Interviewer: The target is the bacterial osmotically inducible protein OsmC: MSTEIEVSFPGNLKVEAKIGEFIIPTDQPEKSGGDGSAPTPFNLFAASIVTCAGFFAIKFCRTRDIATDGMKLKMNYDWDKETKRYAKMTMQLTLPDNFPAKYQTPLLRALDQCLVMEHIHNPPEFETSIVSS

The starting antibody Fv, numbered sequentially along each chain, is: VH: DVQLQESGPSLVKPSQTLSLTCSVTGDSDRIFRWSWIRKFPGNRLEYMGYVSIFGASYYNPSLKSRISITRDTSKNQYYLDLNSVTTEDTATYYCANLIDDYWGQGTLVTVSA VL: DIVLTQSPATLSVTPGNSVSLSCRASQSVRFFFHWYQQKSHESPRLLIKAITELESGIPSRFSGSGSGTDFTLSINSVETEDFGMYFCQQEDYITVTFGGGTKLEIK

Here is the predicted structure of the unmutated complex.
Amino acid sequence: MSTEIEVSFPGNLKVEAKIGEFIIPTDQPEKSGGDGSAPTPFNLFAASIVTCAGFFAIKFCRTRDIATDGMKLKMNYDWDKETKRYAKMTMQLTLPDNFPAKYQTPLLRALDQCLVMEHIHNPPEFETSIVSS
Amino acid sequence: DVQLQESGPSLVKPSQTLSLTCSVTGDSDRIFRWSWIRKFPGNRLEYMGYVSIFGASYYNPSLKSRISITRDTSKNQYYLDLNSVTTEDTATYYCANLIDDYWGQGTLVTVSA
Amino acid sequence: DIVLTQSPATLSVTPGNSVSLSCRASQSVRFFFHWYQQKSHESPRLLIKAITELESGIPSRFSGSGSGTDFTLSINSVETEDFGMYFCQQEDYITVTFGGGTKLEIK
Repeated sequence: MSTEIEVSFPGNLKVEAKIGEFIIPTDQPEKSGGDGSAPTPFNLFAASIVTCAGFFAIKFCRTRDIATDGMKLKMNYDWDKETKRYAKMTMQLTLPDNFPAKYQTPLLRALDQCLVMEHIHNPPEFETSIVSS
Repeated sequence: DVQLQESGPSLVKPSQTLSLTCSVTGDSDRIFRWSWIRKFPGNRLEYMGYVSIFGASYYNPSLKSRISITRDTSKNQYYLDLNSVTTEDTATYYCANLIDDYWGQGTLVTVSA
Repeated sequence: DIVLTQSPATLSVTPGNSVSLSCRASQSVRFFFHWYQQKSHESPRLLIKAITELESGIPSRFSGSGSGTDFTLSINSVETEDFGMYFCQQEDYITVTFGGGTKLEIK
């Protein structure tokens, strides 16, 4: 079975994706000609990384009976003018309260193994075609 | 805790398929990647690949055309199939989870006529 | 693929003396760099994770250091139980790789 995402173009630089029953709006900042009404597509790429890591952090803790109270996960990424890309993405993990020290490095190893990170480390093939209406 | 145990033939003939099973007991929900690693007679270790909790697999490029790693969640088992073996595939095979440092005891597989 | 080159291949030492084992990477490894010990007839065992962090239950005579492409495992006052194989390992990249190993043996 294949998963399908269809986009719509509600105006200006907005692009909306439909995944099943979920609607995901995207836009561009005003300085780039958009309305600043929603995250950019690249913001969603970054969000998919940090939410996937967050899912693995929760799963890691639950399978070890570790409470997640106090856990926080943030990601920063900035444009690198020399390489002309977002060359570095940094995640900052606040450990749960009373987190066992022996699991700190194992937790970091697990975050890197989520499905989004797996597809970044081993990227899919891309094909694009033009179809007739 | 988690225990891993390899099982399968100790002798395989050239050109055949080497098939091994890793049986997992204990708290297996901790394992996100199910890896196979082998140690050659000269003490060199080679990471062979994994299957993940998503059913996605990754294989060492040196083995990609010959290797398959799969799992059966209902049996708490995962498998290594290595096709078209030669004497150079003689090694001790380990199933492992590297995050928590769980290793099976290893099983020596000899490939000879 | 990242190649990890360990030296020396064999290191002979009298118990009580200190040793250093070297591992050099063909490309920079930033964080997921680890050391394993394997004694005869046993499975590998994690000693040092993330370059410097001692695994729970490992004696403090073991320590790790290094950065970039050059990494060192140090054993202060080698004990007879320390003889065996030592491997470096990295997983900063999708294909996990191991060094060729250093055999620590009694002089």

Designer: Every structure and outcome here comes from computational prediction, not from laboratory measurement.

Interviewer: The first candidate is VL Ser56→Phe, in CDR-L2, where the serine makes no stable contact with the target. What happens?

Designer: Computed binding is essentially unchanged. The phenylalanine finds no partner either, so the starting design remains the incumbent.

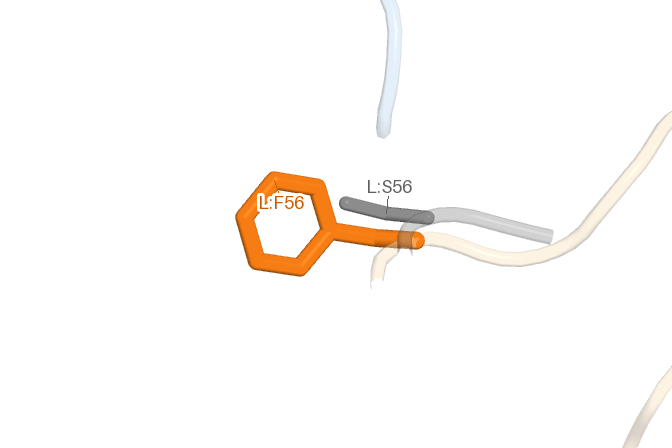
VL Ser56→Phe, old side chain gray and new orange, with no target residue (blue in these close-ups) near enough to draw. These views use one predicted model apiece and draw its polar contacts as dashes; only those that persist from model to model count as bonds in the text.

Interviewer: What about VH Ala56→Met? That CDR-H2 alanine only grazes target Glu118.

Designer: It is predicted to bind better and becomes the incumbent. Methionine lies against target Glu118 and His119, so its long, flexible side chain probably covers helix surface that alanine cannot reach.

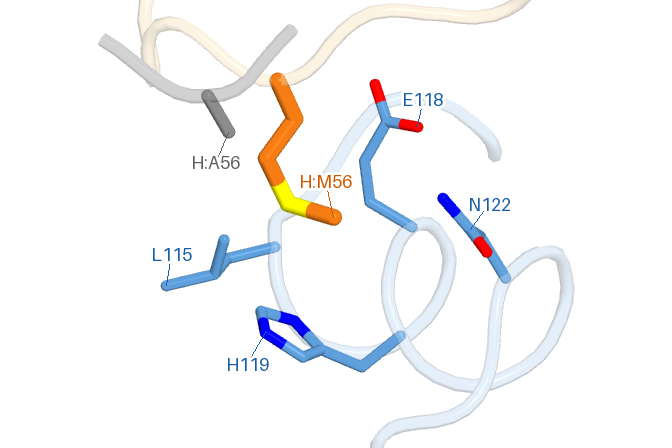
VH Ala56→Met with target Leu115, Glu118, His119 and Asn122.

Interviewer: In the same loop, VH Ser52 also brushes target Glu118. How does Ser52→Trp fare?

Designer: Computed binding goes down. Tryptophan touches target Phe56, Gln113, Cys114, Leu115 and Glu118, but VH Arg33 loses its salt bridge to Glu118, and VH Phe54 loses Cys114 and Leu115. Despite some gains elsewhere, the bulky ring seems to displace useful neighbors.

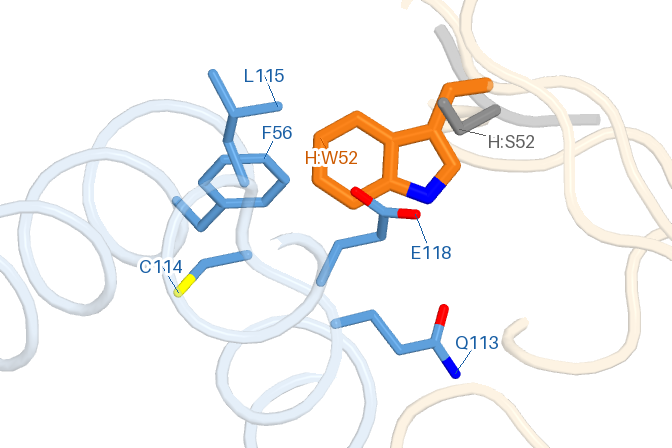
VH Ser52→Trp with target Phe56, Gln113, Cys114, Leu115 and Glu118.

Interviewer: VL Ala50, in CDR-L2, rests on target Thr105. What does Ala50→Leu do?

Designer: It scores level with the incumbent, which stays. Leucine keeps that contact and VL Ile94 gains target Asn122, while VL Lys49 and Glu53 lose their hydrogen bonds and VH Met56 loses target His119. The extra bulk apparently brings no net benefit.

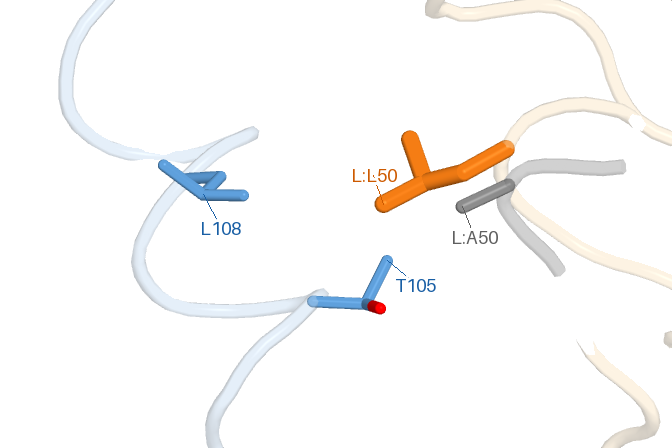
VL Ala50→Leu with target Thr105 and Leu108.

Interviewer: Next come VH Ile99→Glu, VH Asp100→Trp and VL Lys49→Ile together. In CDR-H3, Ile99 sits against target Pro106, Arg109, Ala110 and Gln113, and Asp100 pairs with target Arg64. The framework lysine touches target Thr105 and hydrogen-bonds to the Lys102 backbone.

Designer: This is expected to be a far weaker binder, and no reliable complex emerges. Putting charge into a greasy contact and removing two polar anchors could each hurt, but their effects cannot be separated.

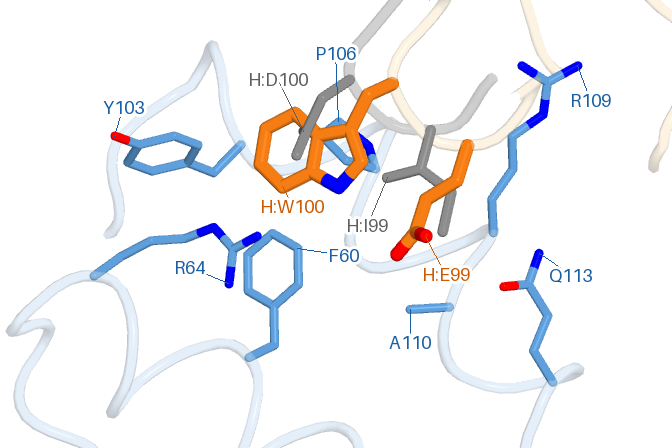
VH Ile99→Glu and Asp100→Trp with target residues including Arg64, Pro106, Arg109 and Ala110.

Interviewer: Suppose VL Ser56→Phe returns alongside VL Asp92→Tyr, in CDR-L3. Neither old residue holds a lasting target contact.

Designer: The predicted effect is positive, and both edits enter the incumbent. Tyrosine meets target His121, while VL Phe56 still touches nothing. Since Ser56→Phe alone is neutral, position 92 probably matters more, through either the added ring or the removed charge.

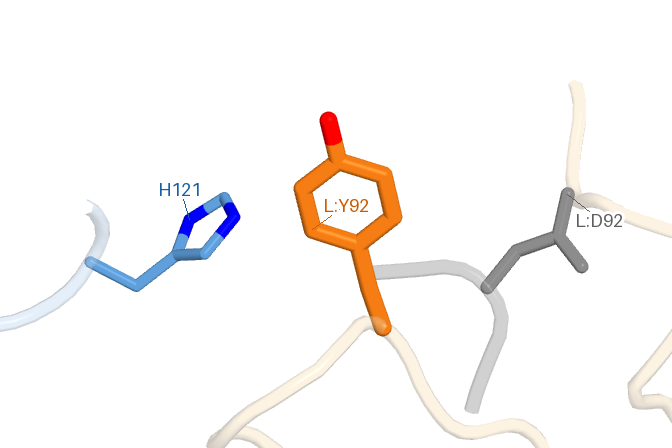
VL Asp92→Tyr with target His121.

Interviewer: How about VH Arg33→Ile with VL Tyr93→Asp? The CDR-H1 arginine touches target Gln113 and salt-bridges to Glu118. The CDR-L3 tyrosine lies against target Asp112, Met117 and His121.

Designer: That pair scores far below the incumbent, with no trustworthy binding arrangement. Isoleucine cannot form the salt bridge, and aspartate would bring negative charge near target Asp112. Either might be responsible.

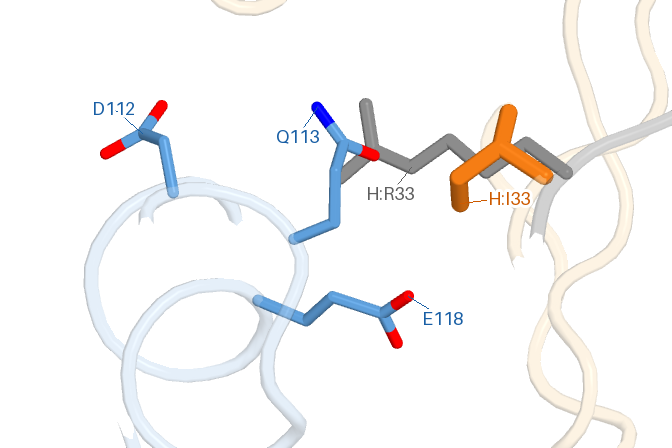
VH Arg33→Ile with target Asp112, Gln113 and Glu118.

Interviewer: VL Glu91, in CDR-L3, forms a salt bridge with target Arg109. What follows from Glu91→Trp?

Designer: Computed binding drops sharply. Tryptophan leans on Arg109 but cannot balance its charge. VL Phe32 also loses target Leu108 and Arg109, and VH Ile99 loses Ala110, suggesting that the ring disrupts a closely fitted site.

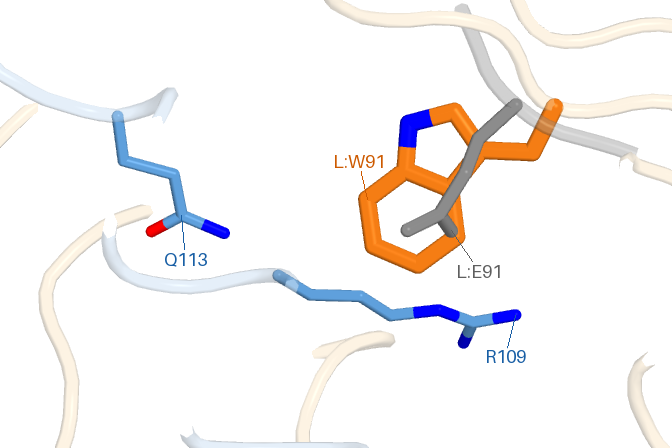
VL Glu91→Trp with target Arg109 and Gln113.

Interviewer: Take VH Ser52→Asp plus VL Lys49→Arg. The serine skims target Glu118, and the lysine contacts target Thr105 and the Lys102 backbone.

Designer: The candidate is predicted to bind much worse. Aspartate makes no stable contact. Arginine touches target Thr105 and Pro106, but loses the backbone hydrogen bond and approaches the positive Arg109. VL Phe32 and Tyr92 lose their packing too. Repulsion between like charges is plausible at either edited site.

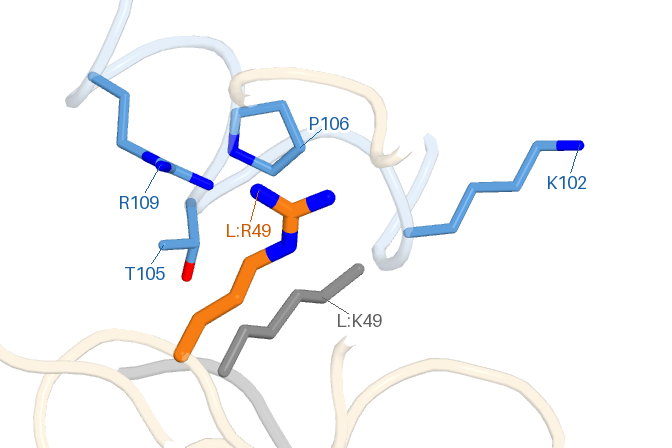
VL Lys49→Arg with target Lys102, Thr105, Pro106 and Arg109.

Interviewer: And VH Arg33→Trp with VH Ser52→Arg? Both old residues meet target Glu118, the arginine by a salt bridge and the serine only faintly.

Designer: The predicted effect is strongly negative, and the complex cannot be placed with confidence. Evidently the new arginine does not rescue this combination, perhaps because two large side chains crowd the space.

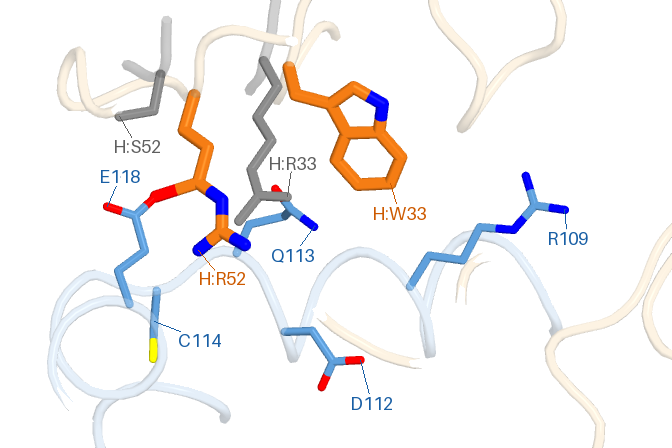
VH Arg33→Trp and Ser52→Arg with target Arg109, Asp112, Gln113, Cys114 and Glu118.

Interviewer: VH Arg30, in CDR-H1, lies against target Arg64 despite their like charges, and they share a backbone hydrogen bond. What does Arg30→Asn give?

Designer: A weaker binder is expected. Asparagine keeps the packing and hydrogen bond without the charge conflict, and VL Ile94 gains target Asn122, so the contacts do not explain the decline.

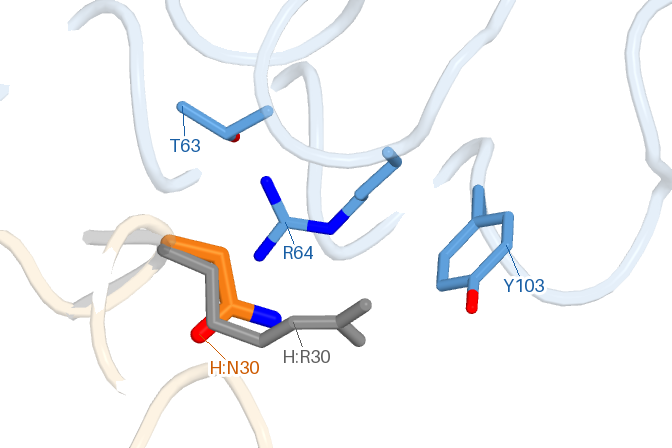
VH Arg30→Asn with target Thr63, Arg64 and Tyr103.

Interviewer: What if VL Tyr92→Leu replaces the ring resting on target His121?

Designer: Computed binding holds about steady, and the incumbent keeps tyrosine. Leucine has no lasting target contact, so the earlier gain may owe more to removing aspartate than to touching His121.

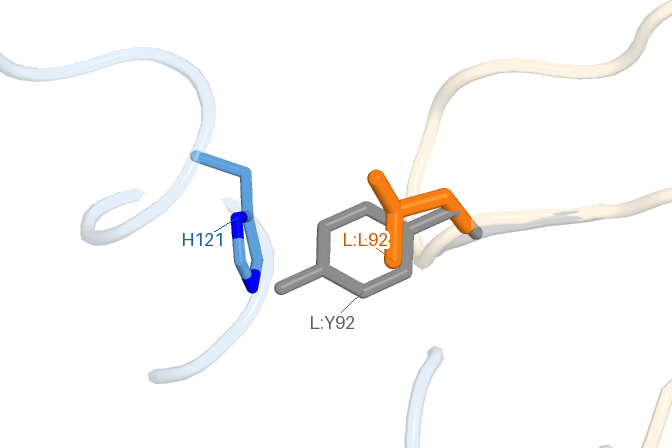
VL Tyr92→Leu with target His121.

Interviewer: Now consider VH Ser52→Asn with two CDR-L1 edits, VL Phe31→Lys and Phe33→Leu. Ser52 grazes target Glu118, Phe31 sits on target Leu108, and Phe33 has no stable target contact.

Designer: This scores above the incumbent and replaces it, with all three edits. Asparagine hydrogen-bonds to Glu118, and VH Tyr50 gains packing there. The lysine only brushes Leu108, and the leucine stays off the target. A compact, neutral donor plausibly suits the glutamate, though no edit here is isolated.

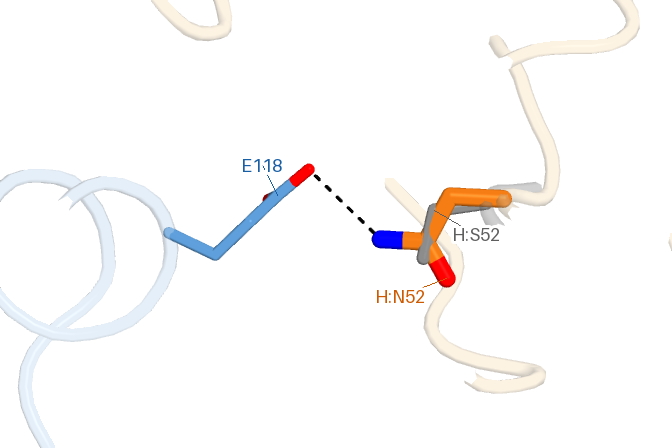
VH Ser52→Asn with target Glu118.

Interviewer: How does VH Phe54→Ile do with VL Tyr93→Gly? The CDR-H2 phenylalanine contacts target Phe56 and Leu115, and the tyrosine covers target Asp112, Met117 and His121.

Designer: Computed binding falls a long way. Isoleucine retains only Leu115, and glycine scarcely reaches Asp112 and His121. CDR-H3 gains some contact, but VH Arg30 loses its hydrogen bond and VL Arg30 its salt bridge. Lost aromatic coverage at either site is a likely cause.

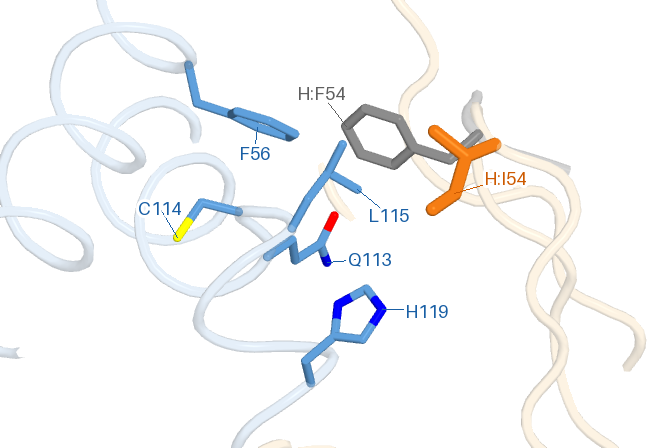
VH Phe54→Ile with target Phe56, Gln113, Cys114, Leu115 and His119.

Interviewer: That VL Arg30, in CDR-L1, pairs with target Asp112. What about Arg30→Lys?

Designer: It is predicted to bind worse. Lysine loses the bridge and sits near the positive target Lys88. VL Phe32 and Tyr92 lose their packing, despite gains around target Arg109. Arginine's reach and broad charged tip seem to matter beyond charge alone.

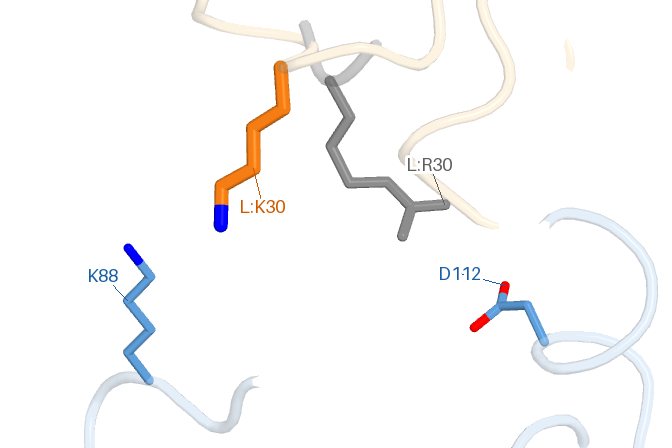
VL Arg30→Lys with target Lys88 and Asp112.

Interviewer: VH Ser57, in CDR-H2, makes no persistent target contact. Does Ser57→Thr change anything?

Designer: The predicted effect is neutral, so serine stays. Threonine just grazes target Asn122, probably too lightly to matter.

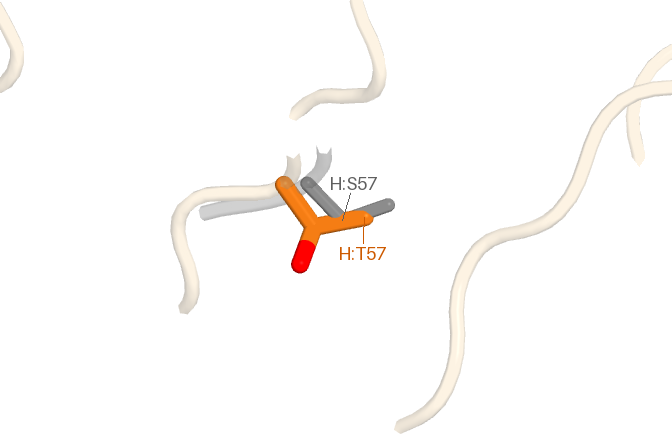
VH Ser57→Thr, with no target residue near enough to draw.

Interviewer: What about VH Arg30→Glu with VL Arg30→His? The VH arginine lies against target Arg64, and the VL one pairs with target Asp112.

Designer: The candidate scores far below the incumbent. Glutamate gains a salt bridge to Arg64, but histidine holds no target contact. VH Phe32 loses target Phe60, and VL Phe32 loses Leu108 and Arg109. Each arginine is costly to replace alone in the predictions, so both edits may contribute.

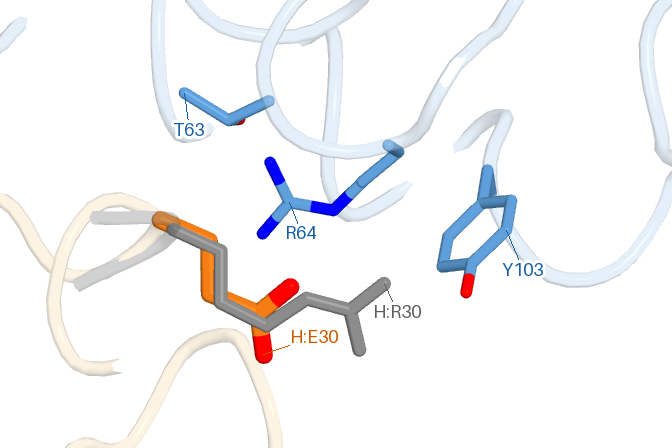
VH Arg30→Glu with target Thr63, Arg64 and Tyr103.

Interviewer: Which design comes out best overall?

Designer: The one carrying VH Ser52→Asn and Ala56→Met, with VL Phe31→Lys, Phe33→Leu, Ser56→Phe and Asp92→Tyr. It is predicted to bind far better than the start, with a confidently modelled interface: VH: DVQLQESGPSLVKPSQTLSLTCSVTGDSDRIFRWSWIRKFPGNRLEYMGYVNIFGMSYYNPSLKSRISITRDTSKNQYYLDLNSVTTEDTATYYCANLIDDYWGQGTLVTVSA VL: DIVLTQSPATLSVTPGNSVSLSCRASQSVRKFLHWYQQKSHESPRLLIKAITELEFGIPSRFSGSGSGTDFTLSINSVETEDFGMYFCQQEYYITVTFGGGTKLEIK

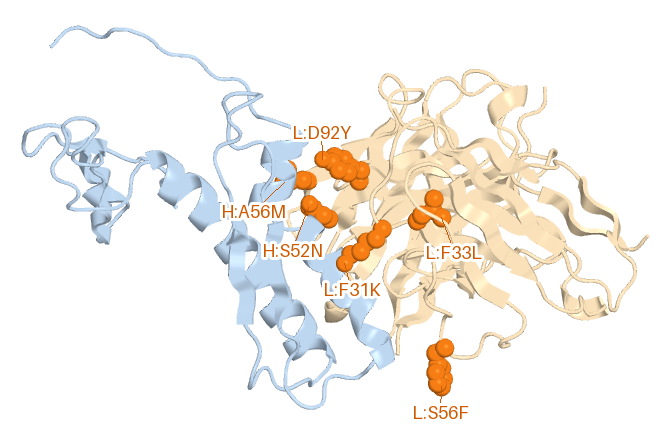
The final complex, target pale blue and binder pale orange, with side chains that differ from the start as orange spheres.

Interviewer: So what does this target want from a binder?

Designer: The predictions favor hydrophobic cover on its helices, combined with well-placed charges. VH Phe32, Ile53 and Phe54 gather around target Phe56, VH Ile99 and VL Phe32 flank target Arg109, and VL Tyr93 covers target Met117 and His121. Acids at VL 91 and VH 100 meet target Arg109 and Arg64, while arginines at VH 33 and VL 30 meet target Glu118 and Asp112. VL Lys49 and Glu53 add hydrogen bonds near target Thr105. Some of these roles rest only on modelled contacts or combined edits.

Beside target Glu118, the predictions favor methionine at VH 56 and, less certainly, asparagine at VH 52. Tyrosine and leucine both suit VL 92, and VH 30 prefers arginine despite the nearby positive charge. They argue against bulk at VH 52 or VL 91, swapping VL Arg30 even for lysine, stripping away the contacting aromatics, and edits that pull VL Phe32 off target Leu108 and Arg109.